The target is a carboxypeptidase regulatory-like domain-containing protein from Laceyella: MNLTRFSSFFLSLLSISMLVSAGCNNLSGDAPNPQPGQRITVTGTVVDTDGHPIAQVLVMPEPADDKSGPIPEIAVYTDAEGRFSWTVPPGTYDFVFRKPGYALHKERVQAIPGKQAPHLRVQLKPN

The starting binder is an antibody Fv: VH: QVQLVQSGAEVKKPGASVKVSCKAFGYSFTYYYMQWVRQAPGQGLEWVGWIYPGNGETNYAQKFQGRVTMTRDTSISTAYMELSRLRSDDTAVYYCARARYTFMAMGIWGQGTMVTVSS VL: DIQMTQSPSSVSASVGDRVTIACRASESIDMFLNWYQQRPGKAPQLLIYAAFLLQSGVPSRFSGSGSGTDFTLTINSLQPEDFATYYCQQSRKIPTTFGGGTKLEIK

Predicted structure:
Amino acid sequence: MNLTRFSSFFLSLLSISMLVSAGCNNLSGDAPNPQPGQRITVTGTVVDTDGHPIAQVLVMPEPADDKSGPIPEIAVYTDAEGRFSWTVPPGTYDFVFRKPGYALHKERVQAIPGKQAPHLRVQLKPN
Amino acid sequence: QVQLVQSGAEVKKPGASVKVSCKAFGYSFTYYYMQWVRQAPGQGLEWVGWIYPGNGETNYAQKFQGRVTMTRDTSISTAYMELSRLRSDDTAVYYCARARYTFMAMGIWGQGTMVTVSS
Amino acid sequence: DIQMTQSPSSVSASVGDRVTIACRASESIDMFLNWYQQRPGKAPQLLIYAAFLLQSGVPSRFSGSGSGTDFTLTINSLQPEDFATYYCQQSRKIPTTFGGGTKLEIK
């Protein structure tokens, strides 16, 4: 019976992560969310130069090649522990990290089907 | 090469209709919103509406409700904007534009179609 | 509808100058603010989206800042090709709306 309860809790955690991502959803009005085909989940943690998590960092995938599929038009922000989750089509992306008071940071990521989801460790430097 | 190519300039009388075409090249036409924006001579930019070519859904600015119709033909990757009951203040350059990135930014623009409405 | 107010409506500047253009939204639009350049007789071109992200191919002398209601476009070391009209656009709500434009003229 423990596996069933773990599966339920695991699904709940995934739902919370997707809800947080979708919680800032549709801020651009009624635009559809084009997500054809496979999806790759990119996760990570954002910290300051002292290693403290930074909440409310905007995380945006920017296609770095012309082969990426359409990207959902949603806003994703880091939580209180500096964590984020982004689900993107396969492709190469520059993940952009922005919060007022910090220098803009970009991290190159390859989202590859069938591979372990990338986990980014990002440090933001003050302006 | 990603490109939007619009139909040529039109001269119309008040009360007529005009239909502007916008042919898309170099991308999956049904995946992205197609926006329409106009610019009267010497004036700023004004949003007319959008169509989602994937399902044909539209949304029009309220001032154009009842006069504008946006359609598409997915077999030739072409969007259309038809404006009826033309008035002299509809004289403008009409642009189609596509968003691809987050926030519906209009990253690809057609060359514009001048529509002149005069007596 | 969200009203976008640009200032100034025009500015005269010389090659090499630094210019700042302001855009104010009538309500919070978070980061959903885009900047366009329009050269005379040409279609607008996207410069900046999400308030601060440069479109591919845009020179690094362009930068955007702000969130909420107050936004700026900054052009460092103006070049001859930068003399154009600039528009902000909010894309947070339908109808998407534009500022009135800022014409940047050669002094």

The site combines strand residues of the target, including Leu58, Met60, Glu62, Pro63, Tyr77 and Arg98, with a loop spanning Asp65 to Ala75. Numbering is sequential along each chain; binder residues are marked heavy or light, and all others belong to the target. All structures and binding outcomes are computational predictions, not measurements. Each step is compared with the parent, the best design up to that point.

## Step 1: Aromatic residues in both chains

The edits are heavy p.Tyr52Val + heavy p.Phe103Tyr + light p.Phe32Tyr. Heavy Tyr52 has no consistent partner, heavy Phe103 rests on Met60 and forms a backbone hydrogen bond to Glu73, and light Phe32 grazes Ala75. Under these edits, predicted binding to the target is worse. No reliable complex emerges, and the loss cannot be assigned to one edit. The parent is retained.

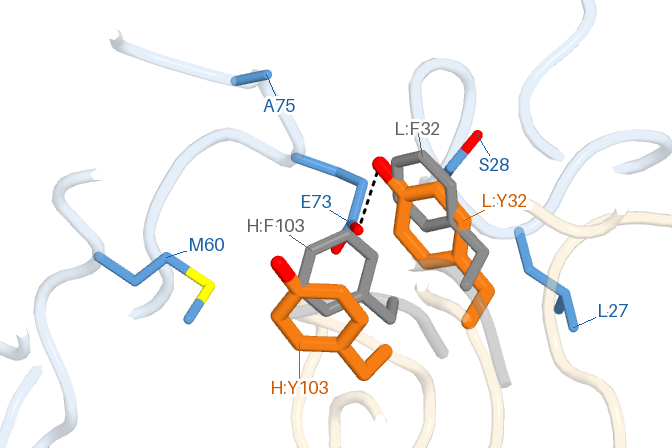
Light p.Phe32Tyr + heavy p.Phe103Tyr near target Met60, Glu73 and Ala75, with old side chains gray, new ones orange and target residues blue. Each close-up shows one of several predicted models, with close polar atoms joined by dashes; the description keeps to bonds found in a majority of the models.

## Step 2: CDR-H3 and CDR-L3

The edits are heavy p.Arg100Lys + heavy p.Thr102Tyr + light p.Arg92Leu. The original contacts are all faint: heavy Arg100 with Glu73, heavy Thr102 with Met60, Glu62 and Ile71 through Glu73, and light Arg92 with Leu27. Our model suggests that the combination hinders recognition of the target. The variant's placement is too uncertain to show why, and the edits are dropped.

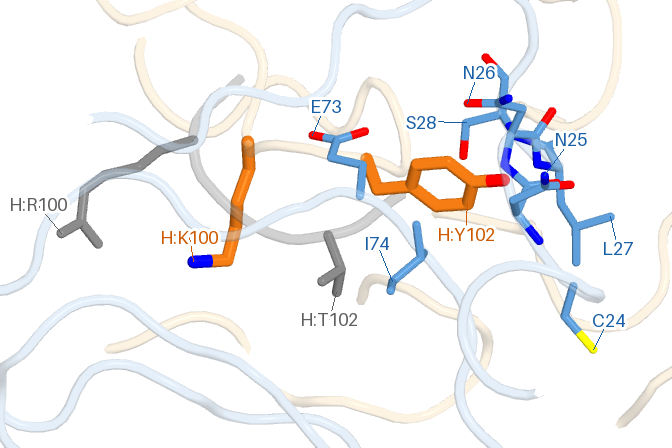
Heavy p.Arg100Lys + heavy p.Thr102Tyr, overlaid on the parent's pose, near target Cys24 to Ser28, Glu73 and Ile74.

## Step 3: Light position 91

Light p.Ser91Asn enlarges a CDR-L3 residue that has no persistent target contact. If we introduce it, what we expect to see is looser binding. No dependable pose is available to explain this, and serine stays.

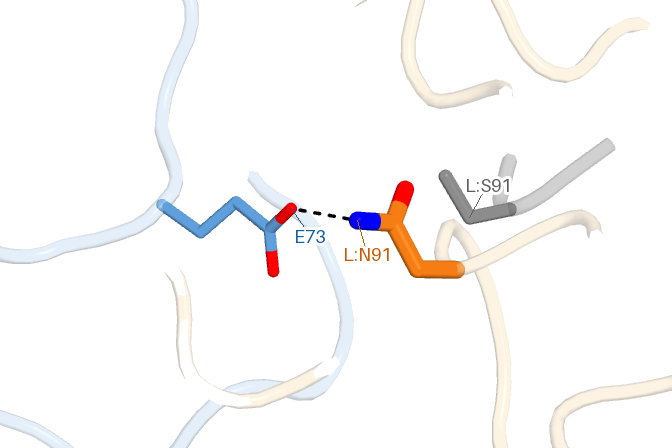
Light p.Ser91Asn beside target Glu73.

## Step 4: Heavy position 101

Heavy p.Tyr101Leu replaces a CDR-H3 ring that lies against Pro63. Under this edit, the predicted affinity moves sharply upward.

The binder repositions, with heavy Leu101 nestling against Pro63, Gly69 and Pro70 and hydrogen-bonding to Ile71, backbone to backbone. Heavy Tyr33 now meets Pro70, and heavy Thr102 hydrogen-bonds to Glu62. The smaller, branched side chain probably fits this bend in the target better, letting the main chains pair. This variant becomes the parent.

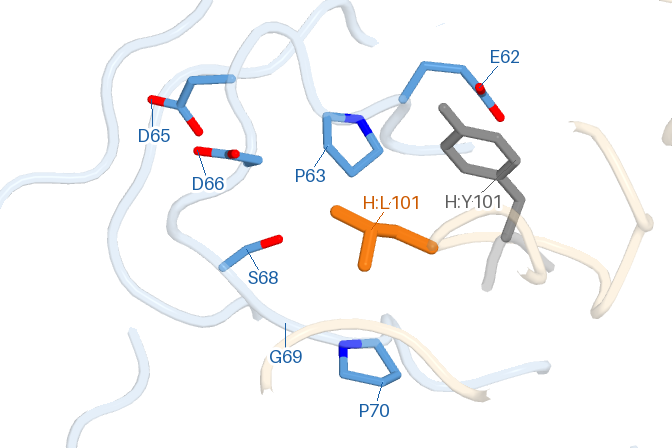
Heavy p.Tyr101Leu among target Glu62, Pro63, Gly69 and Pro70.

## Step 5: Light position 32

Light p.Phe32His alters a CDR-L1 ring that now sits against Glu73 and Ile74. Under this edit, modelled binding is much worse. The complex cannot be placed reliably, though a smaller, more polar ring may cover this stretch poorly. Phenylalanine is kept.

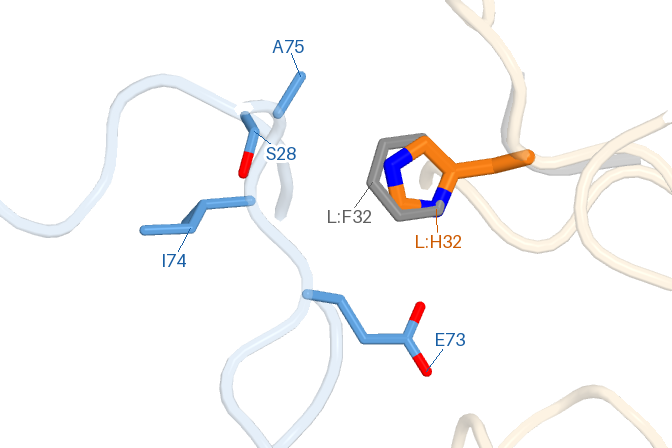
Light p.Phe32His, overlaid on the parent's pose, near target Glu73, Ile74 and Ala75.

## Step 6: Light position 52

Light p.Phe52Glu replaces a CDR-L2 ring that contacts Leu58, Met60, Arg98 and Leu104. Our model suggests that this edit severely hinders recognition. No trustworthy pose results, but burying a carboxylate on a mostly nonpolar patch plausibly costs more than pairing with Arg98 could repay. The parent stands.

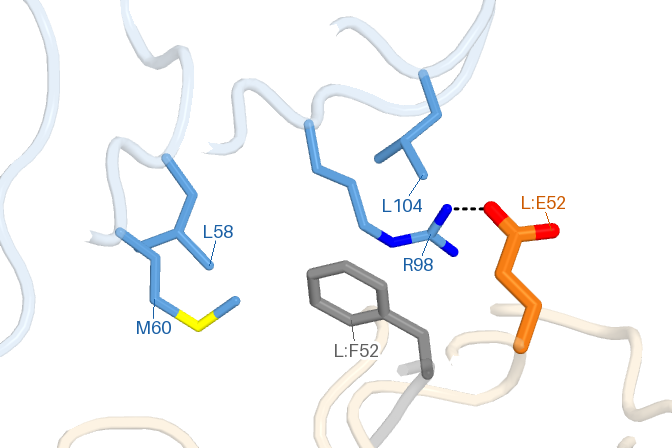
Light p.Phe52Glu with target Leu58, Met60, Arg98 and Leu104.

## Step 7: In and beside CDR-L2

The edits are light p.Tyr49Ile + light p.Ala50Gly + light p.Phe52Tyr. Light Tyr49, in the framework, leans on and hydrogen-bonds to Glu62; light Ala50 brushes Met60; and light Phe52 covers Leu58, Met60, Arg98 and Leu104. If we introduce all three, what we expect to see is far looser binding. Isoleucine cannot supply tyrosine's hydrogen bond, but the pose is uncertain and the effects cannot be separated here. None is carried forward.

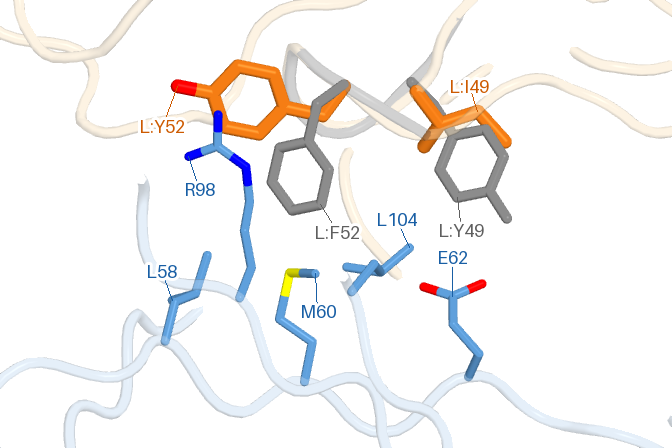
Light p.Tyr49Ile + light p.Phe52Tyr, overlaid on the parent's pose, near target Leu58, Met60, Glu62 and Arg98.

## Step 8: Light position 53

Light p.Leu53Phe enlarges a CDR-L2 side chain that rests on Met60. Under this edit, the computed affinity moves steeply downward.

The ring reaches Met60, Val96, Arg98 and Leu104, but the binder shifts, and light Met31 and light Phe52 both lose Met60. The added bulk seems to win contacts at its neighbours' expense. Leucine stays.

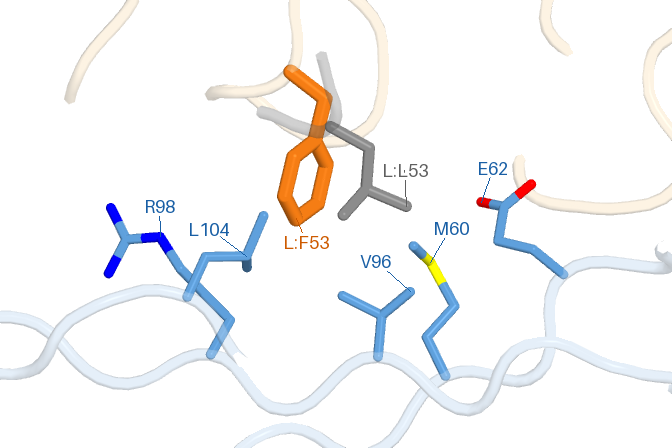
Light p.Leu53Phe with target Met60, Val96, Arg98 and Leu104.

## Step 9: Light position 31

Light p.Met31Val shortens a CDR-L1 side chain that touches Leu58, Met60 and Ala75. Under this edit, predicted binding is better.

Light Val31 keeps only Leu58, while light Asp30 gains a hydrogen bond to Tyr77 and light Phe32 settles onto Ala75. A compact residue may give its neighbours room to approach the target. The edit joins the parent.

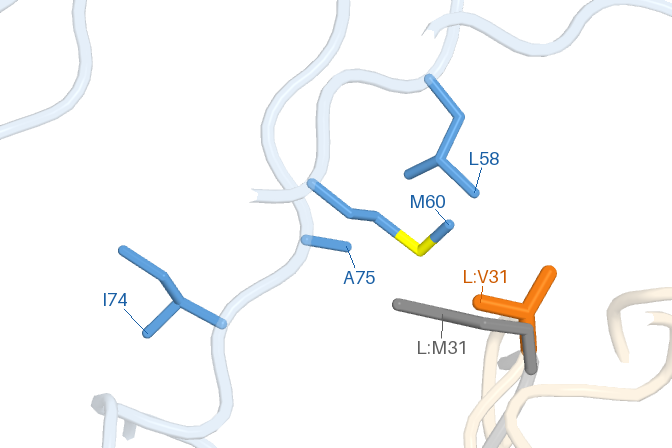
Light p.Met31Val near target Leu58, Met60, Ile74 and Ala75.

## Step 10: Both CDR3 loops

The edits are heavy p.Phe103Lys + heavy p.Met104Ser + light p.Ser91Gly. Heavy Phe103 lies on Met60 and heavy Met104 on Glu73, and each forms a backbone hydrogen bond to Glu73, which light Ser91 only skims. Our model suggests that this set enhances recognition.

In an adjusted pose, heavy Lys103 lies against Pro70, heavy Ser104 adds a hydrogen bond to Glu73 alongside the backbone one, and light Gly91 remains marginal. Light Ala50 gains packing with Met60, light Phe52 with Leu104 and light Leu53 with Glu62, while heavy Thr102 lets go of Glu62. A hydroxyl plausibly suits the Glu73 carboxylate, but no edit can be credited alone. All three pass into the parent.

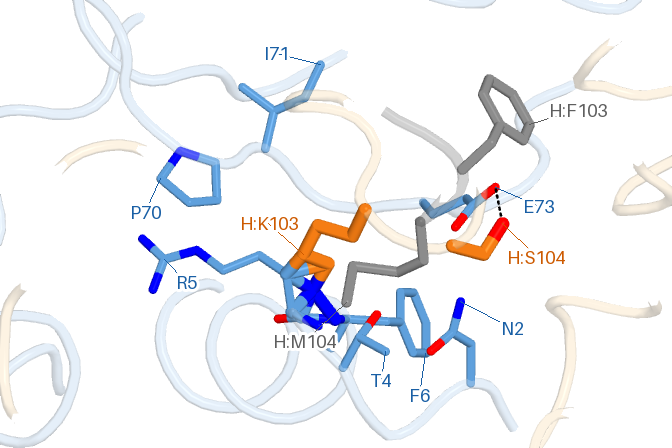
Heavy p.Phe103Lys + heavy p.Met104Ser, with the old binder overlaid on the new pose, near target Pro70, Ile71 and Glu73.

## Step 11: Light position 49

Light p.Tyr49Lys replaces the framework tyrosine that both packs against and hydrogen-bonds to Glu62. If we introduce it, what we expect to see is much looser binding.

Light Lys49 forms a salt bridge with Glu62, but the parent's bridge from heavy Arg100 to that glutamate disappears. As the binder moves, heavy Tyr33 and heavy Tyr52 leave Pro70. New contacts, from heavy Arg100 to the Ser68 backbone, light Phe52 to Val96 and light Leu53 to Met60, apparently fail to compensate. The lysine may compete for an acid that already has a partner, and it is not kept.

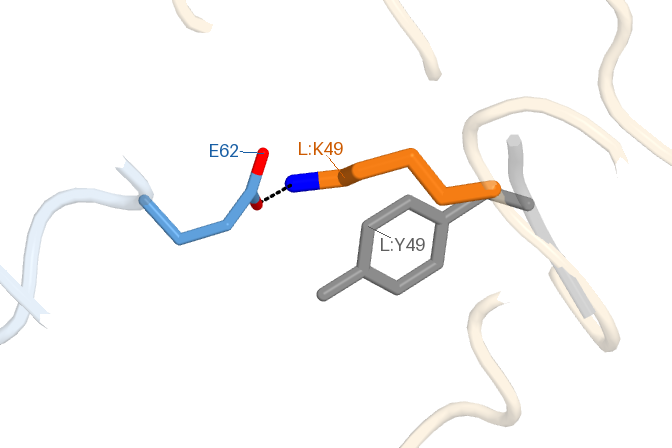
Light p.Tyr49Lys beside target Glu62.

## Step 12: Heavy position 33

Heavy p.Tyr33Thr removes a CDR-H1 ring that rests on Pro70. Under this edit, the modelled affinity moves downward.

Heavy Thr33 scarcely reaches Pro32, which heavy Tyr52 and heavy Glu57 now contact in a shifted pose. Heavy Tyr52 loses Pro70, heavy Leu101 loses Pro63, and heavy Arg100 trades its Glu62 salt bridge for contact with Pro63. The ring probably helps hold the heavy chain in register with the target loop. The parent is unchanged.

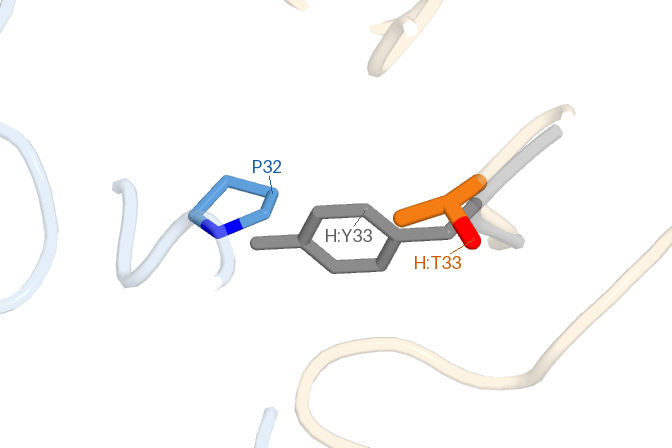
Heavy p.Tyr33Thr, with the old binder overlaid on the new pose, near target Pro32.

## Step 13: Heavy position 101

Heavy p.Leu101Arg changes the residue that contacts Pro63, Asp66, Gly69 and Pro70 and pairs with the Ile71 backbone. Under this edit, computed binding is worse.

Heavy Arg101 keeps Pro63 and the Ile71 bond, forms a salt bridge with Asp65, and hydrogen-bonds to Asp65, Ser68 and Gly69. However, packing against Asp66, Gly69 and Pro70 is lost, and heavy Thr102 leaves Ile71 as the pose changes. Compact nonpolar packing appears more valuable here than polar bonds that must compete with water. Leucine is retained.

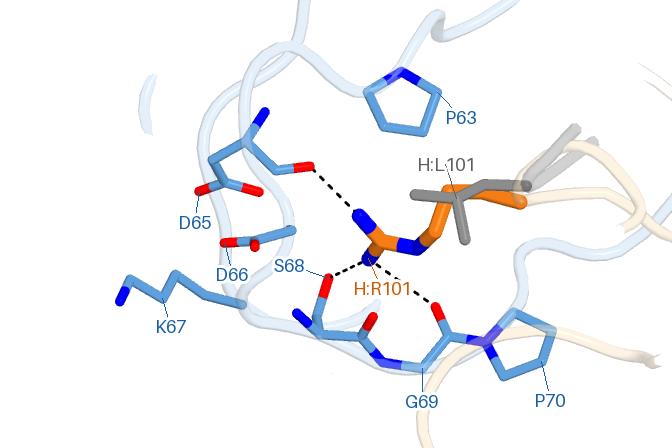
Heavy p.Leu101Arg with target Pro63 and Asp65 to Pro70.

## Step 14: Light position 32

Light p.Phe32Leu replaces the ring spanning Glu73, Ile74 and Ala75. Our model suggests that this edit greatly hinders recognition.

Light Leu32 keeps Glu73 and Ile74 but misses Ala75. The binder shifts, and heavy Tyr31, heavy Tyr32 and heavy Leu101 all lose Asp66. Together with the histidine result, this suggests a need for a broad, nonpolar ring. The parent stands.

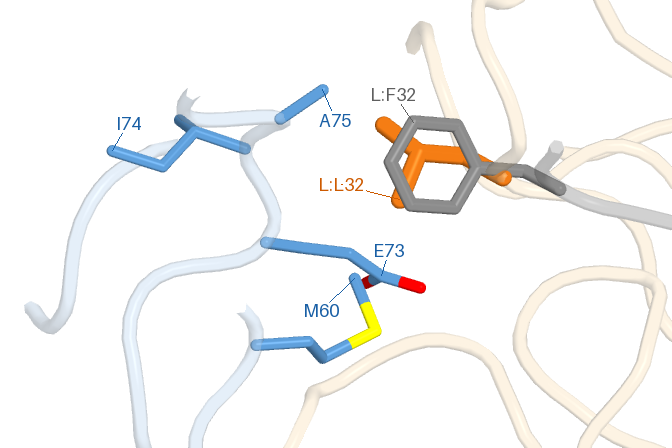
Light p.Phe32Leu near target Met60, Glu73, Ile74 and Ala75.

## Step 15: Heavy position 54

Heavy p.Gly54Ala adds a methyl group at a CDR-H2 position with no lasting target contact. If we introduce it, what we expect to see is roughly steady binding. Although the pose moves, the alanine likewise finds no partner, which probably explains the indifference. The parent keeps glycine.

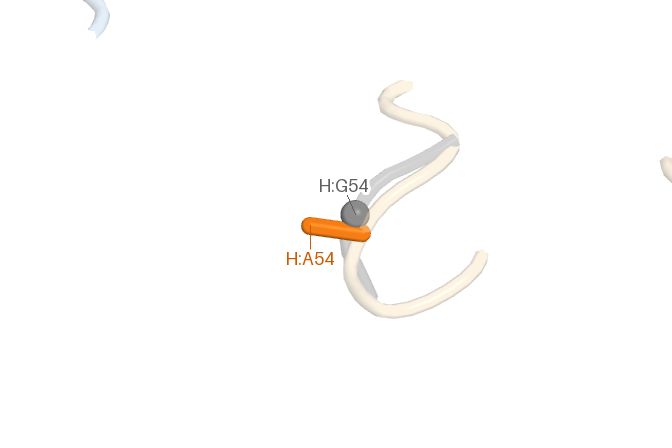
Heavy p.Gly54Ala, with the old binder overlaid on the new pose and no target residue near enough to draw.

## Step 16: Light position 52

Light p.Phe52Tyr, now made alone, adds a hydroxyl to the ring contacting Leu58, Arg98 and Leu104. Under this edit, the predicted affinity moves far downward.

Light Tyr52 retains only Arg98. In the altered pose, heavy Tyr31 gains Lys67, but heavy Arg100 loses its Glu62 salt bridge and heavy Leu101 loses Pro63 and Asp66. As with glutamate, a polar group seems ill suited to this patch. The edit is dropped.

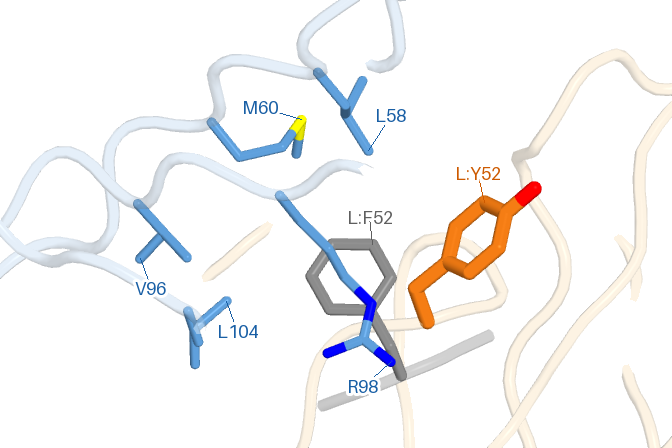
Light p.Phe52Tyr with target Leu58, Met60, Val96, Arg98 and Leu104.

## The resulting design

The best design carries heavy p.Tyr101Leu + heavy p.Phe103Lys + heavy p.Met104Ser + light p.Met31Val + light p.Ser91Gly. It is predicted to bind far better than the start, with a confidently modelled interface.

Its sequence is: VH: QVQLVQSGAEVKKPGASVKVSCKAFGYSFTYYYMQWVRQAPGQGLEWVGWIYPGNGETNYAQKFQGRVTMTRDTSISTAYMELSRLRSDDTAVYYCARARLTKSAMGIWGQGTMVTVSS VL: DIQMTQSPSSVSASVGDRVTIACRASESIDVFLNWYQQRPGKAPQLLIYAAFLLQSGVPSRFSGSGSGTDFTLTINSLQPEDFATYYCQQGRKIPTTFGGGTKLEIK

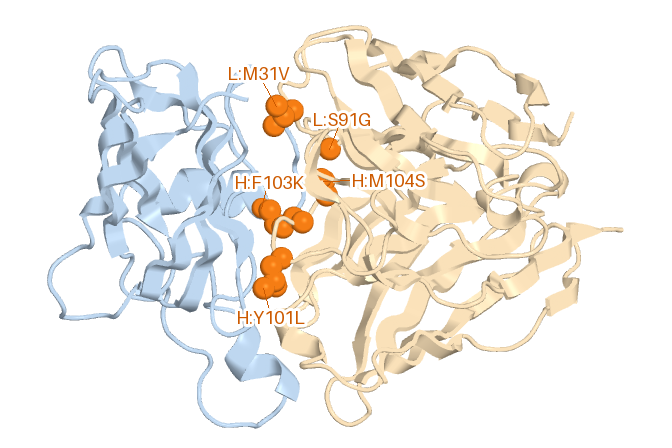
The whole final complex, with the target pale blue, the binder pale orange and side chains that differ from the start as orange spheres.

Along the target loop, the predictions favor leucine at heavy 101, where it fits against Pro63 and Pro70 and pairs with the Ile71 backbone, supported by tyrosine at heavy 33. They also favor a nonpolar aromatic ring at light 32, across Glu73 to Ala75. Heavy Lys103 on Pro70, heavy Ser104 bonded to Glu73 and light Gly91 are supported only as a group.

On the strands, they favor phenylalanine at light 52 against Leu58, Arg98 and Leu104, with modest aliphatic side chains at light 31 and light 53. Glu62 appears well served by light Tyr49 and heavy Arg100 together.

The predictions argue against polar groups at light 52, smaller side chains at light 32 or heavy 33, extra bulk at light 53 or light 91, lysine at light 49, and tyrosine or arginine at heavy 101. A new salt bridge or wider contact at one position can accompany weaker predicted binding when existing contacts elsewhere are lost.